The target is a helix-turn-helix transcriptional regulator from unclassified Caudoviricetes.

Target sequence: MPKVTLTESDRMRERLATVIRVEMARQGTTTAKVAEKMDISRGALHYKVQDPGKLTVRELGQVVRMLHIPKEDLMEAIYGR

Starting antibody Fv, numbered sequentially along each chain: VH: EVKLEESGGGLVQPGGSMKLSCVASRFGDILALMNWVRQSPEKGLEWVAQIWNEQLDYATHYAESVKGRFTISRDDSKSSVYLQMNNLRAEDTGIYYCTGGKDWNWGQGTLVTVSA VL: DIVMTQAAPSVPVTPGESVSISCRSSKSFAELSFLSGPYWFLQRPGQSPQLLIYRTSNRASGVPDRFSGSGSGTAFTLRISRVEAEDVGVYYCMQETITSLTFGAGTKLELK

Here is the predicted structure of the unmutated complex.
């Protein structure tokens, strides 16, 4: 299988997706429950969690607040450290 | 509010097999990231295995001491997590807890004794 | 691979005193990314462990405010002010990563 070299933007989005998915998993919440609170379909949120570059700034803010993502985790996802 | 109940422990000979179960007693919530943790007087609390939920594609990970011998699995429709233990050794003896999720609830534990 | 070290295997206390229990990680939590700080559990005699502190300093629901967590980097502390008899038990720190959990060996709190 070919390996794809990831850009920094790709790595940032992967880290952010991981932070979101880990926190959803820790809380035992579902994509359906989160999508309902955001007033979007479950399928739309699934795609946005897989690629957070598809989240609007407003949607990212909703996710971060709803899941209580720690500031340190969010900052590390964005900056990479 | 969520209550976890482990079962399936007992006495087994070295080299034997055993399957543990953990059931969440509340409906409505999907089990989160779940772990098996065991406890013995000699080692205290020792993580054994974890299983993530749908959010991380049900990924599993194992302590090195059990890798290749133990298999964690889940059935979300039954709010259950399982631990299949094969080729058991004396050092696997202990109380096995399931734990995890947002609140890190722990069950009462189920005793596994591996003795000739 | 992470090692969580609780150097004191036991700590004797007099009721009403304050006590601190230490935990050190072999790796900085910043290096572990996405998992800020350790968890602290109490196991009272004959009981299952219970969560006290998550992510370094956050008290779990129902935990009295005389329990507090602090620390950064590799060094972490659980502080118990005004120790009560019901606080007797073994205190474990634990680090979670995406692929593993690691417990310290525990520190037994004993009343004099």
């Amino acid at each position: 299988m070919p390996k794809v070299t990831l850009t920094e933007s790709d790595r940032m989005r992967e880290r952010l997706a991981t932070v979101i998915r880990v926190e959803m998993a820790r809380q035992g919440t579902t994509t359906a429950k989160v999508a309902e609170k955001m007033d979007i379909s479950r399928g739309a949120l699934h795609y946005k969690v897989q690629d957070p570059g598809k989240l609007t700034v407003r949607e990212l803010g909703q996710v971060v607040r709803m899941l209580h993502i720690p500031k340190e985790d969010l900052m590390e996802a964005i900056y990479g450290r | 509010e969520v209550k976890l109940e482990e079962s399936g422990g007992g006495l087994v000979q070295p080299g034997g097999s055993m399957k543990l179960s953990c059931v969440a007693s509340r409906f409505g919530d999907i089990l989160a990231l779940m772990n098996w943790v065991r406890q013995s007087p000699e080692k205290g609390l020792e993580w054994v295995a974890q299983i993530w939920n749908e959010q991380l594609d049900y990924a599993t990970h194992y302590a090195e001491s059990v890798k290749g011998r133990f298999t964690i699995s889940r059935d979300d429709s039954k709010s259950s997590v399982y631990l299949q233990m094969n080729n058991l050794r004396a050092e696997d003896t202990g109380i096995y807890y399931c734990t995890g999720g947002k609140d890190w609830n722990w069950g009462q534990g189920t005793l596994v004794t591996v003795s000739a | 691979d992470i090692v969580m070290t609780q150097a004191a295997p036991s700590v004797p206390v007099t009721p009403g005193e304050s006590v601190s229990i230490s935990c050190r990680s072999s790796k900085s939590f910043a290096e572990l990314s996405f998992l800020s700080g350790p968890y602290w559990f109490l196991q009272r005699p004959g009981q299952s462990p219970q969560l006290l502190i998550y992510r370094t300093s956050n008290r779990a629901s129902g935990v009295p405010d005389r329990f507090s967590g602090s620390g950064s980097g590799t060094a972490f502390t659980l502080r118990i002010s005004r120790v009560e008899a019901e606080d007797v038990g073994v205190y474990y720190c634990m680090q979670e990563t995406i692929t593993s959990l690691t417990f310290g060996a525990g520190t037994k709190l004993e009343l004099k």

All structures and binding effects described here come from computation, not measurement.

## Variant 1: Two small hydroxyls

Heavy-chain D29S replaces an aspartate with no lasting target contact, and light-chain S33T replaces a serine that grazes target Glu76. Predicted binding is essentially unchanged, so the starting design remains the baseline. Neither new residue engages the target any further, which probably explains the tie.

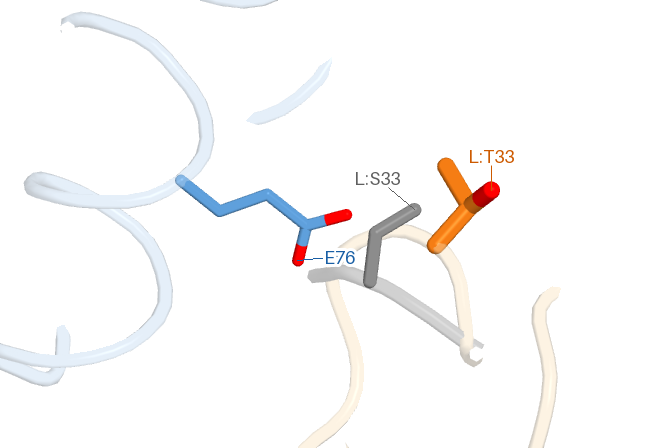
Light-chain S33T beside target Glu76, with the old side chain gray, the new one orange and the target blue. These views use one predicted model apiece and draw its polar contacts as dashes; the text follows the consensus of the predictions, so the two can differ.

## Variant 2: Charges to amides

Heavy-chain K102N alters a lysine that rests against target Gln27 and shares a backbone hydrogen bond with target Arg26. Light-chain E96Q neutralizes a glutamate salt-bridged to that same arginine. The variant ranks lower and is dropped. It cannot be placed reliably on the target, so its contacts are unknown. Losing the charge partner of Arg26 is a plausible cause, but either change could be responsible.

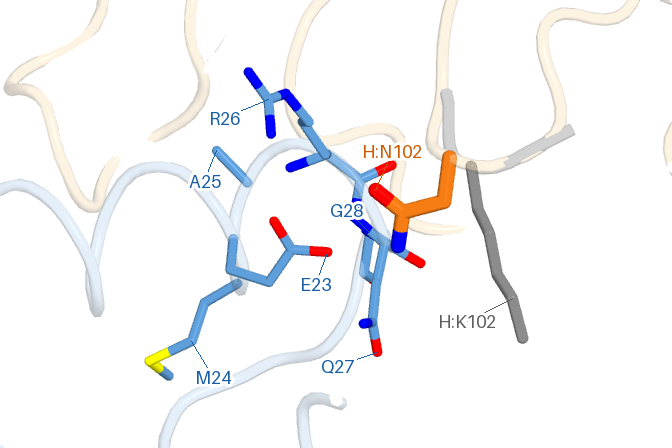
Heavy-chain K102N, overlaid on the earlier pose, near target Arg26 and Gln27.

## Variant 3: Leucine and proline

Heavy-chain I30L changes a residue without a stable contact, while light-chain S36P replaces a serine hydrogen-bonded to target Asp73. Predicted binding is weaker, and the baseline stays. No dependable binding arrangement emerges. Proline lacks serine's hydroxyl and restricts the backbone, so it may disturb the loop, although it is not tested alone.

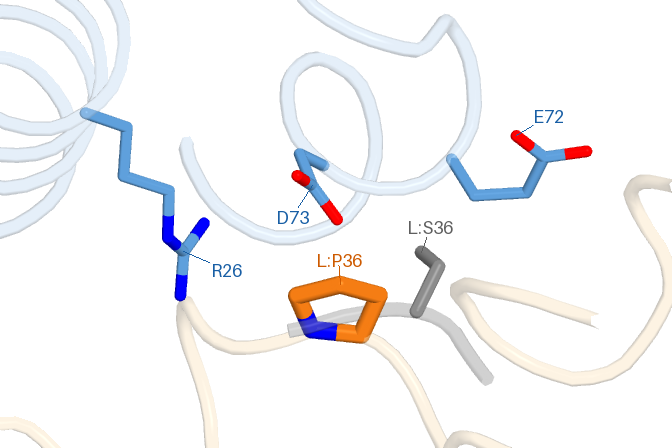
Light-chain S36P near target Arg26, Glu72 and Asp73.

## Variant 4: Two glycines and an arginine

Heavy-chain I30G and A32G accompany light-chain F29R. The isoleucine and phenylalanine have no regular target partner, and the alanine brushes target Ala25, Arg26 and Gly28. This variant is predicted to bind more tightly and becomes the baseline.

Light-chain Arg29 forms salt bridges with target Asp73 and Glu76 and hydrogen-bonds to the backbone of target Glu72, while the glycines make only light contact. A positive charge meeting an acidic patch is the likeliest explanation, though the glycines may contribute.

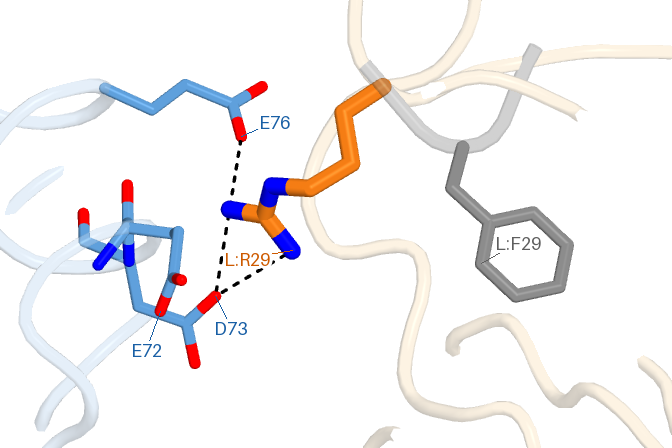
Light-chain F29R beside target Glu72, Asp73 and Glu76.

## Variant 5: Position 55 in each chain

Heavy-chain Q55F replaces a glutamine that lies against target Met24 and Ala25 and hydrogen-bonds through its backbone to target Arg21. Light-chain R55N replaces an arginine that pairs with target Glu23, touches Pro70 and sits near the like-charged Arg26. Predicted binding is reduced, and neither change is kept.

Heavy-chain Phe55 and light-chain Asn55 preserve the packing, but the Glu23 salt bridge disappears, as do the bonds to Arg21, including a salt bridge from heavy-chain Asp57. These losses may outweigh new hydrogen bonds elsewhere.

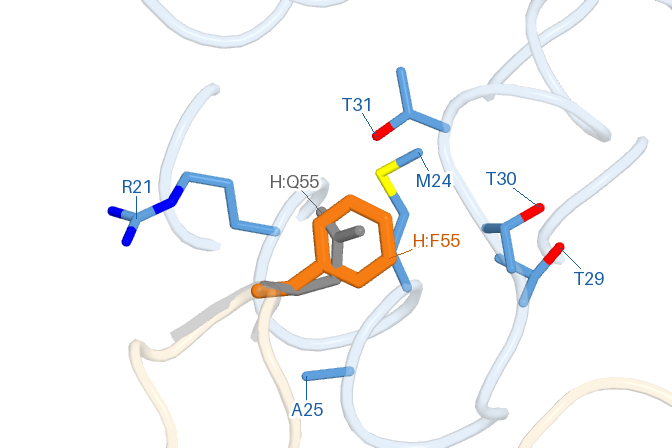
Heavy-chain Q55F near target Arg21, Met24, Ala25 and Thr30.

## Variant 6: Acids in CDR-H2

Heavy-chain N53D and Q55E place acids at positions touching target Ala25 and, for the glutamine, Arg21 and Met24. Light-chain A30S alters a residue that skims target Arg81. The variant ranks level with the baseline and is not adopted. Heavy-chain Asp53 still meets Ala25, while heavy-chain Glu55 trades that contact for a hydrogen bond to target Thr31, apparently an even exchange.

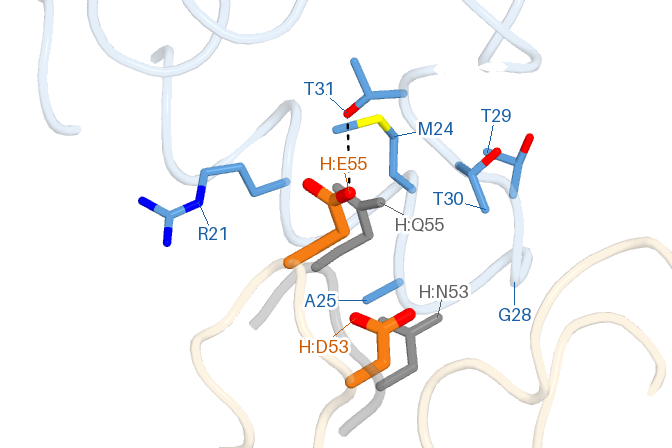
Heavy-chain Q55E and N53D near target Met24, Ala25 and Thr31.

## Variant 7: Glycine and leucine in CDR-H2

Heavy-chain N53G and Q55L remove the same two amides beside target Ala25. Predicted binding is about the same, so the baseline holds. Heavy-chain Gly53 hardly reaches Ala25, while heavy-chain Leu55 covers it and target Met24. The salt bridge to target Arg21 is lost, but new contacts between heavy-chain Leu33 and target Arg26 may compensate.

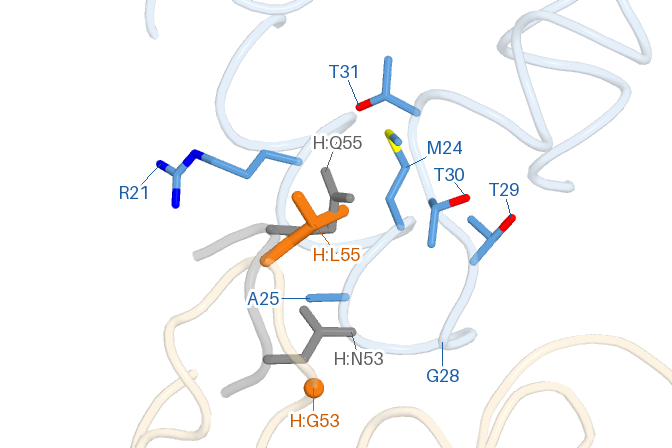
Heavy-chain Q55L and N53G near target Arg21, Met24 and Ala25.

## Variant 8: Both CDR1 loops

Heavy-chain L31N and G32M alter residues in glancing contact with the target around Gly28. Light-chain S33I replaces a serine that, in this baseline, hydrogen-bonds to target Glu76 and Arg81. The combination is predicted to diminish binding and is discarded.

Heavy-chain Asn31 gains a hydrogen bond to the backbone of target Thr29, but heavy-chain Met32 only grazes target Ala25. Light-chain Ile33 touches Glu76 without bonding to it, and light-chain Arg29 loses its salt bridge there. Poorer polar pairing at the acidic patch may be the cost.

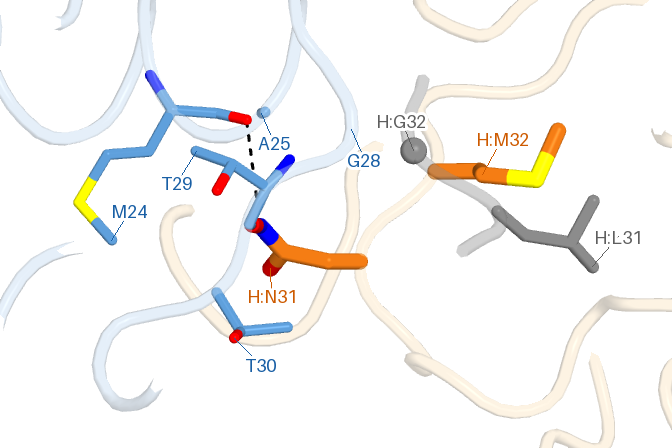
Heavy-chain L31N and G32M near target Ala25, Gly28 and Thr29, with the old binder overlaid on the new pose.

## Variant 9: Two aromatic rings

Heavy-chain G30Y adds a ring where glycine brushes target Gly28. Light-chain R29F restores phenylalanine in place of the arginine engaging target Glu72, Asp73 and Glu76. The variant is predicted to bind more weakly, so glycine and arginine stay.

Heavy-chain Tyr30 lies along target Gly28, Thr29 and Thr30, but light-chain Phe29 finds no stable partner. This supports the arginine's importance, with the caveat that heavy-chain position 30 changes both here and in variant 4.

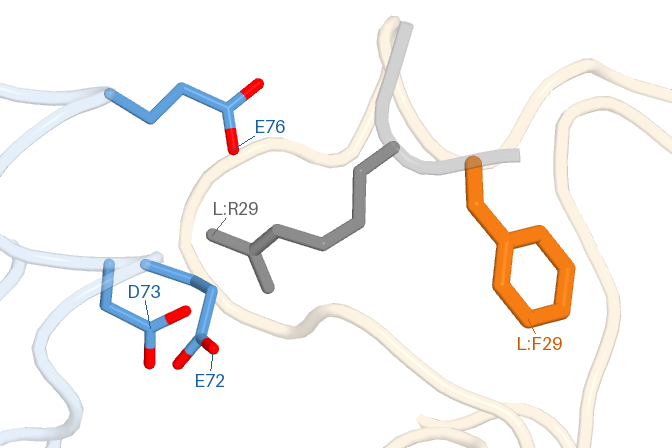
Light-chain R29F beside target Glu72, Asp73 and Glu76.

## Variant 10: Phenylalanine with serine

Heavy-chain Q55F, at the glutamine touching target Arg21, Met24 and Ala25, now comes with light-chain A30S, at the alanine skimming target Arg81. Predicted binding is effectively unchanged, and the baseline stands. Heavy-chain Phe55 keeps the Met24 and Ala25 contacts, while light-chain Ser30 holds none. Contacts with Arg21 are lost here too, which suggests that light-chain R55N accounts for the decline in variant 5.

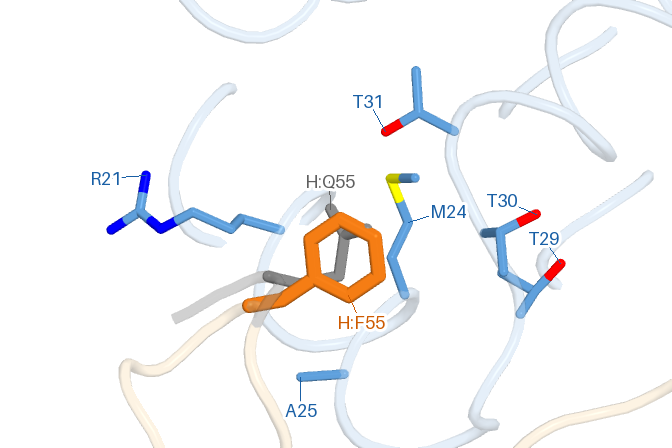
Heavy-chain Q55F beside target Arg21, Met24 and Ala25.

## Variant 11: Larger side chains in CDR-L1

Light-chain A30Q and L32W enlarge residues that lightly touch target Arg81 and, for the leucine, Glu76. The pair ranks lower and is set aside. Neither new side chain settles against the target. Elsewhere, bonds to target Arg21 and Glu72 give way to others at Arg26, Gly28 and Asp73, so the contacts offer no clear explanation.

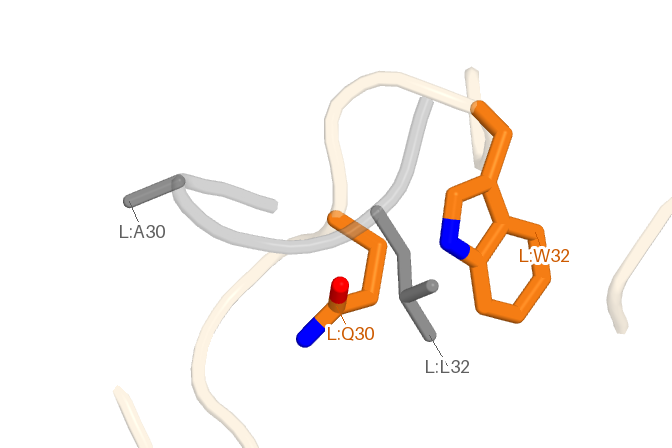
Light-chain A30Q and L32W, with the old binder overlaid on the new pose and no target residue close enough to draw.

## Variant 12: Aspartate with valine

Heavy-chain N53D changes the asparagine resting on target Ala25, and heavy-chain L56V shortens a leucine touching target Arg21 and Val22. Predicted binding is improved, and both changes enter the baseline.

Heavy-chain Asp53 and Val56 keep the Ala25 and Val22 contacts, respectively. The Arg21 salt bridge is lost, but heavy-chain Gly30 and Gln55 gain hydrogen bonds to the target backbone at Gly28 and Thr29. Since N53D brings no gain in variant 6, the smaller valine may be helping the loops settle, though neither change is isolated.

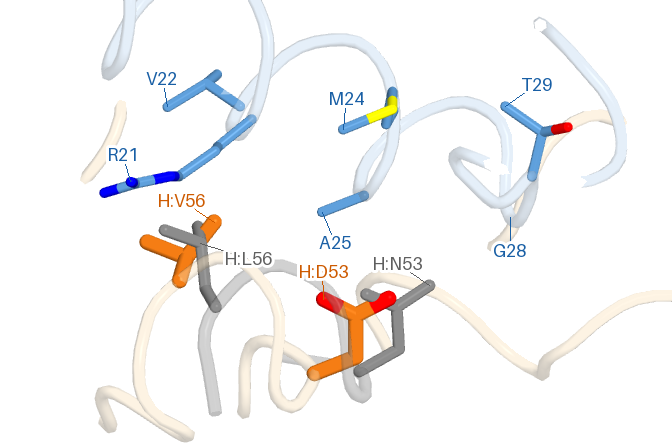
Heavy-chain L56V and N53D near target Arg21, Val22 and Ala25.

## Variant 13: One amide shortened, another added

Heavy-chain Q55N trims a glutamine that touches target Met24 and bonds to the backbone of target Thr29. Light-chain G37Q replaces a glycine with no persistent contact. Together they are predicted to boost binding and are carried forward.

Heavy-chain Asn55 retains both contacts and adds target Ala25, while light-chain Gln37 leans against target Arg26. Light-chain Phe34 also gains contact with target Arg15, Glu76 and Ala77. Closer packing from either change may outweigh the hydrogen bonds lost at the acidic patch.

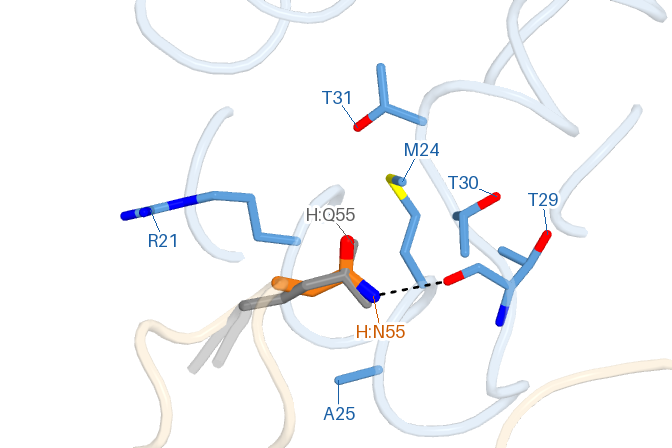
Heavy-chain Q55N near target Met24, Ala25 and Thr29.

## Variant 14: Trimming two aromatics

Heavy-chain W52Y shrinks a tryptophan covering target Val22, Ala25 and Arg26. Light-chain F34L replaces a ring nestled among target Arg15, Thr18, Val19, Glu76 and Ala77. Predicted binding is stronger, making this the new baseline.

Heavy-chain Tyr52 keeps Val22 and Ala25, and light-chain Leu34 meets target Arg15, Val19, Asp73 and Glu76. Heavy-chain Lys102 regains its backbone hydrogen bond with target Arg26, and heavy-chain Leu33 and Val56 add packing. Less bulk may let neighboring residues fit more closely, though each change's share is unknown.

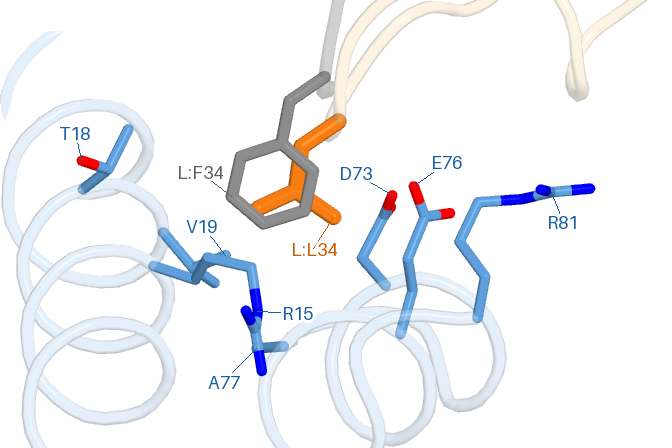
Light-chain F34L among target Arg15, Val19, Asp73 and Glu76.

## Variant 15: Glutamine and tyrosine

Heavy-chain G28Q replaces a glycine whose backbone hydrogen-bonds to target Lys33, and light-chain A30Y enlarges the alanine grazing target Arg81. The ranking is much the same, so neither is retained. Heavy-chain Gln28 keeps the Lys33 bond, and light-chain Tyr30 gains one to Arg81. Both bonds use the antibody's backbone, which may be why the larger side chains add little.

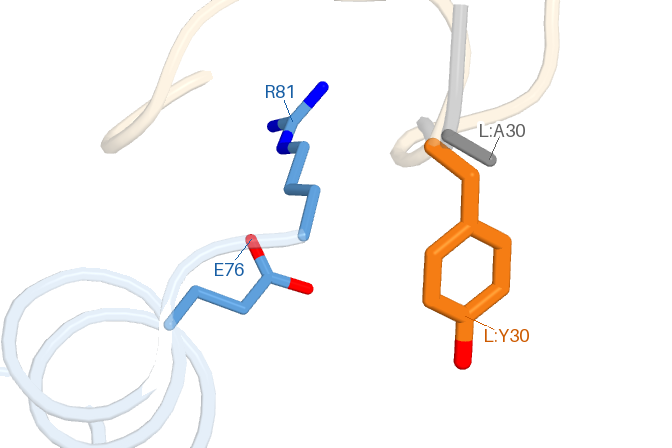
Light-chain A30Y near target Glu76 and Arg81.

## Variant 16: Slightly longer side chains

Heavy-chain G32S alters a glycine that brushes target Ala25 and Gly28. Heavy-chain N55Q lengthens the asparagine contacting target Arg21, Met24, Ala25 and Thr29. Predicted binding is reduced, and the baseline is kept.

Heavy-chain Ser32 makes only faint contacts, and heavy-chain Gln55 loses the Ala25 packing and Thr29 hydrogen bond. Backbone bonds from CDR-H1 to target Gly28 and Lys33 also vanish. Either change may shift the heavy chain's fit against this target loop.

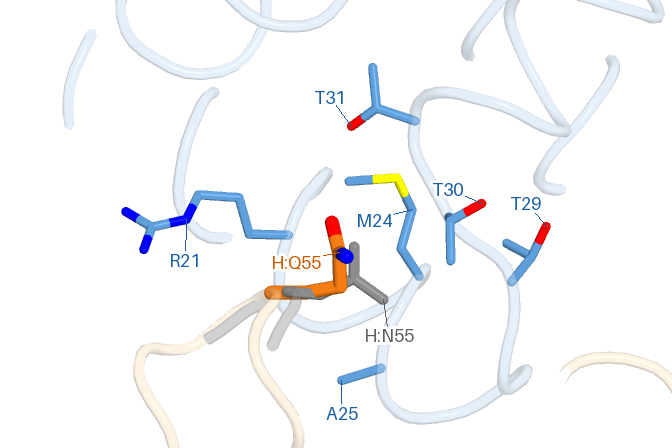
Heavy-chain N55Q near target Arg21, Met24, Ala25 and Thr29.

## Variant 17: Swapping isomers

Heavy-chain L33I changes a leucine that touches target Arg26 and shares a backbone hydrogen bond with target Ala25. Light-chain I98L changes an isoleucine against target Val22. Predicted binding is practically unchanged, and the baseline stays. Both new residues keep those contacts, with heavy-chain Ile33 adding packing at Ala25 and light-chain Leu98 reaching target Thr18. Contacts lost elsewhere, at target Ala25 and Asp73, may cancel the gains.

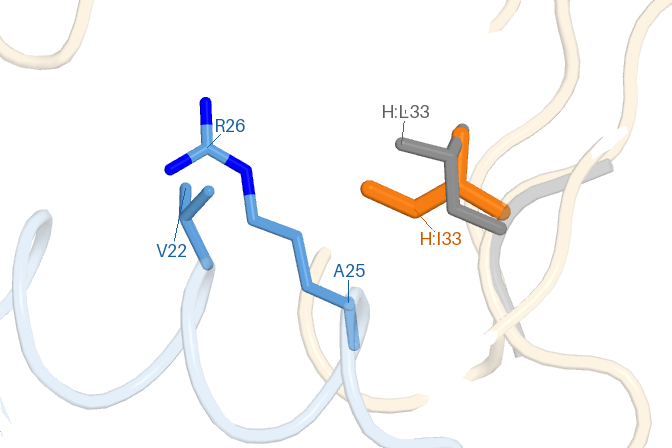
Heavy-chain L33I near target Val22, Ala25 and Arg26.

## What this target favors

The best design is variant 14, which ranks far higher than the start and has a confidently predicted interface. It carries heavy-chain I30G, A32G, W52Y, N53D, Q55N and L56V, with light-chain F29R, F34L and G37Q.

Its sequence: VH: EVKLEESGGGLVQPGGSMKLSCVASRFGDGLGLMNWVRQSPEKGLEWVAQIYDENVDYATHYAESVKGRFTISRDDSKSSVYLQMNNLRAEDTGIYYCTGGKDWNWGQGTLVTVSA VL: DIVMTQAAPSVPVTPGESVSISCRSSKSRAELSLLSQPYWFLQRPGQSPQLLIYRTSNRASGVPDRFSGSGSGTAFTLRISRVEAEDVGVYYCMQETITSLTFGAGTKLELK

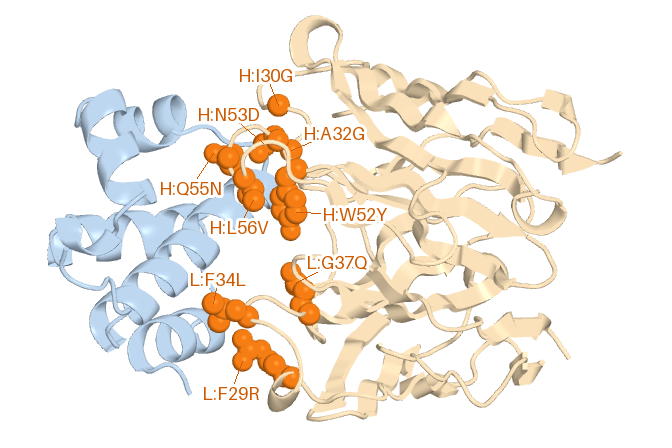
The whole final complex, with the target pale blue, the binder pale orange and side chains that differ from the start as orange spheres.

On the light chain, the predictions favor complementary charges: light-chain Arg29 for target Asp73 and Glu76, and light-chain Glu96 for target Arg26. Light-chain Arg55 also appears worth keeping, although its only clear final contact is target Pro70. Aliphatic light-chain Leu34, Leu35 and Ile98 cover the hydrophobic surface at target Val19 and Val22.

On the heavy chain, they favor a compact fit along the target helix from Arg21 to Gln27 and the loop that follows. Heavy-chain Tyr52, Asn55 and Val56 are all smaller than the residues they replace, and glycine appears to suit heavy-chain positions 30 and 32. Heavy-chain Gly30, Leu33 and Lys102 supply backbone hydrogen bonds, while the short amide of Asn55 reaches the backbone of target Thr29. The salt bridge from heavy-chain Asp57 to target Arg21 is present but seems dispensable.

The predictions argue against removing those light-chain charges, replacing light-chain Ser33 or Ser36 with nonpolar residues, or adding bulk at position 32 of either chain. Because every variant combines changes, these preferences are inferences, best supported in the combinations tried.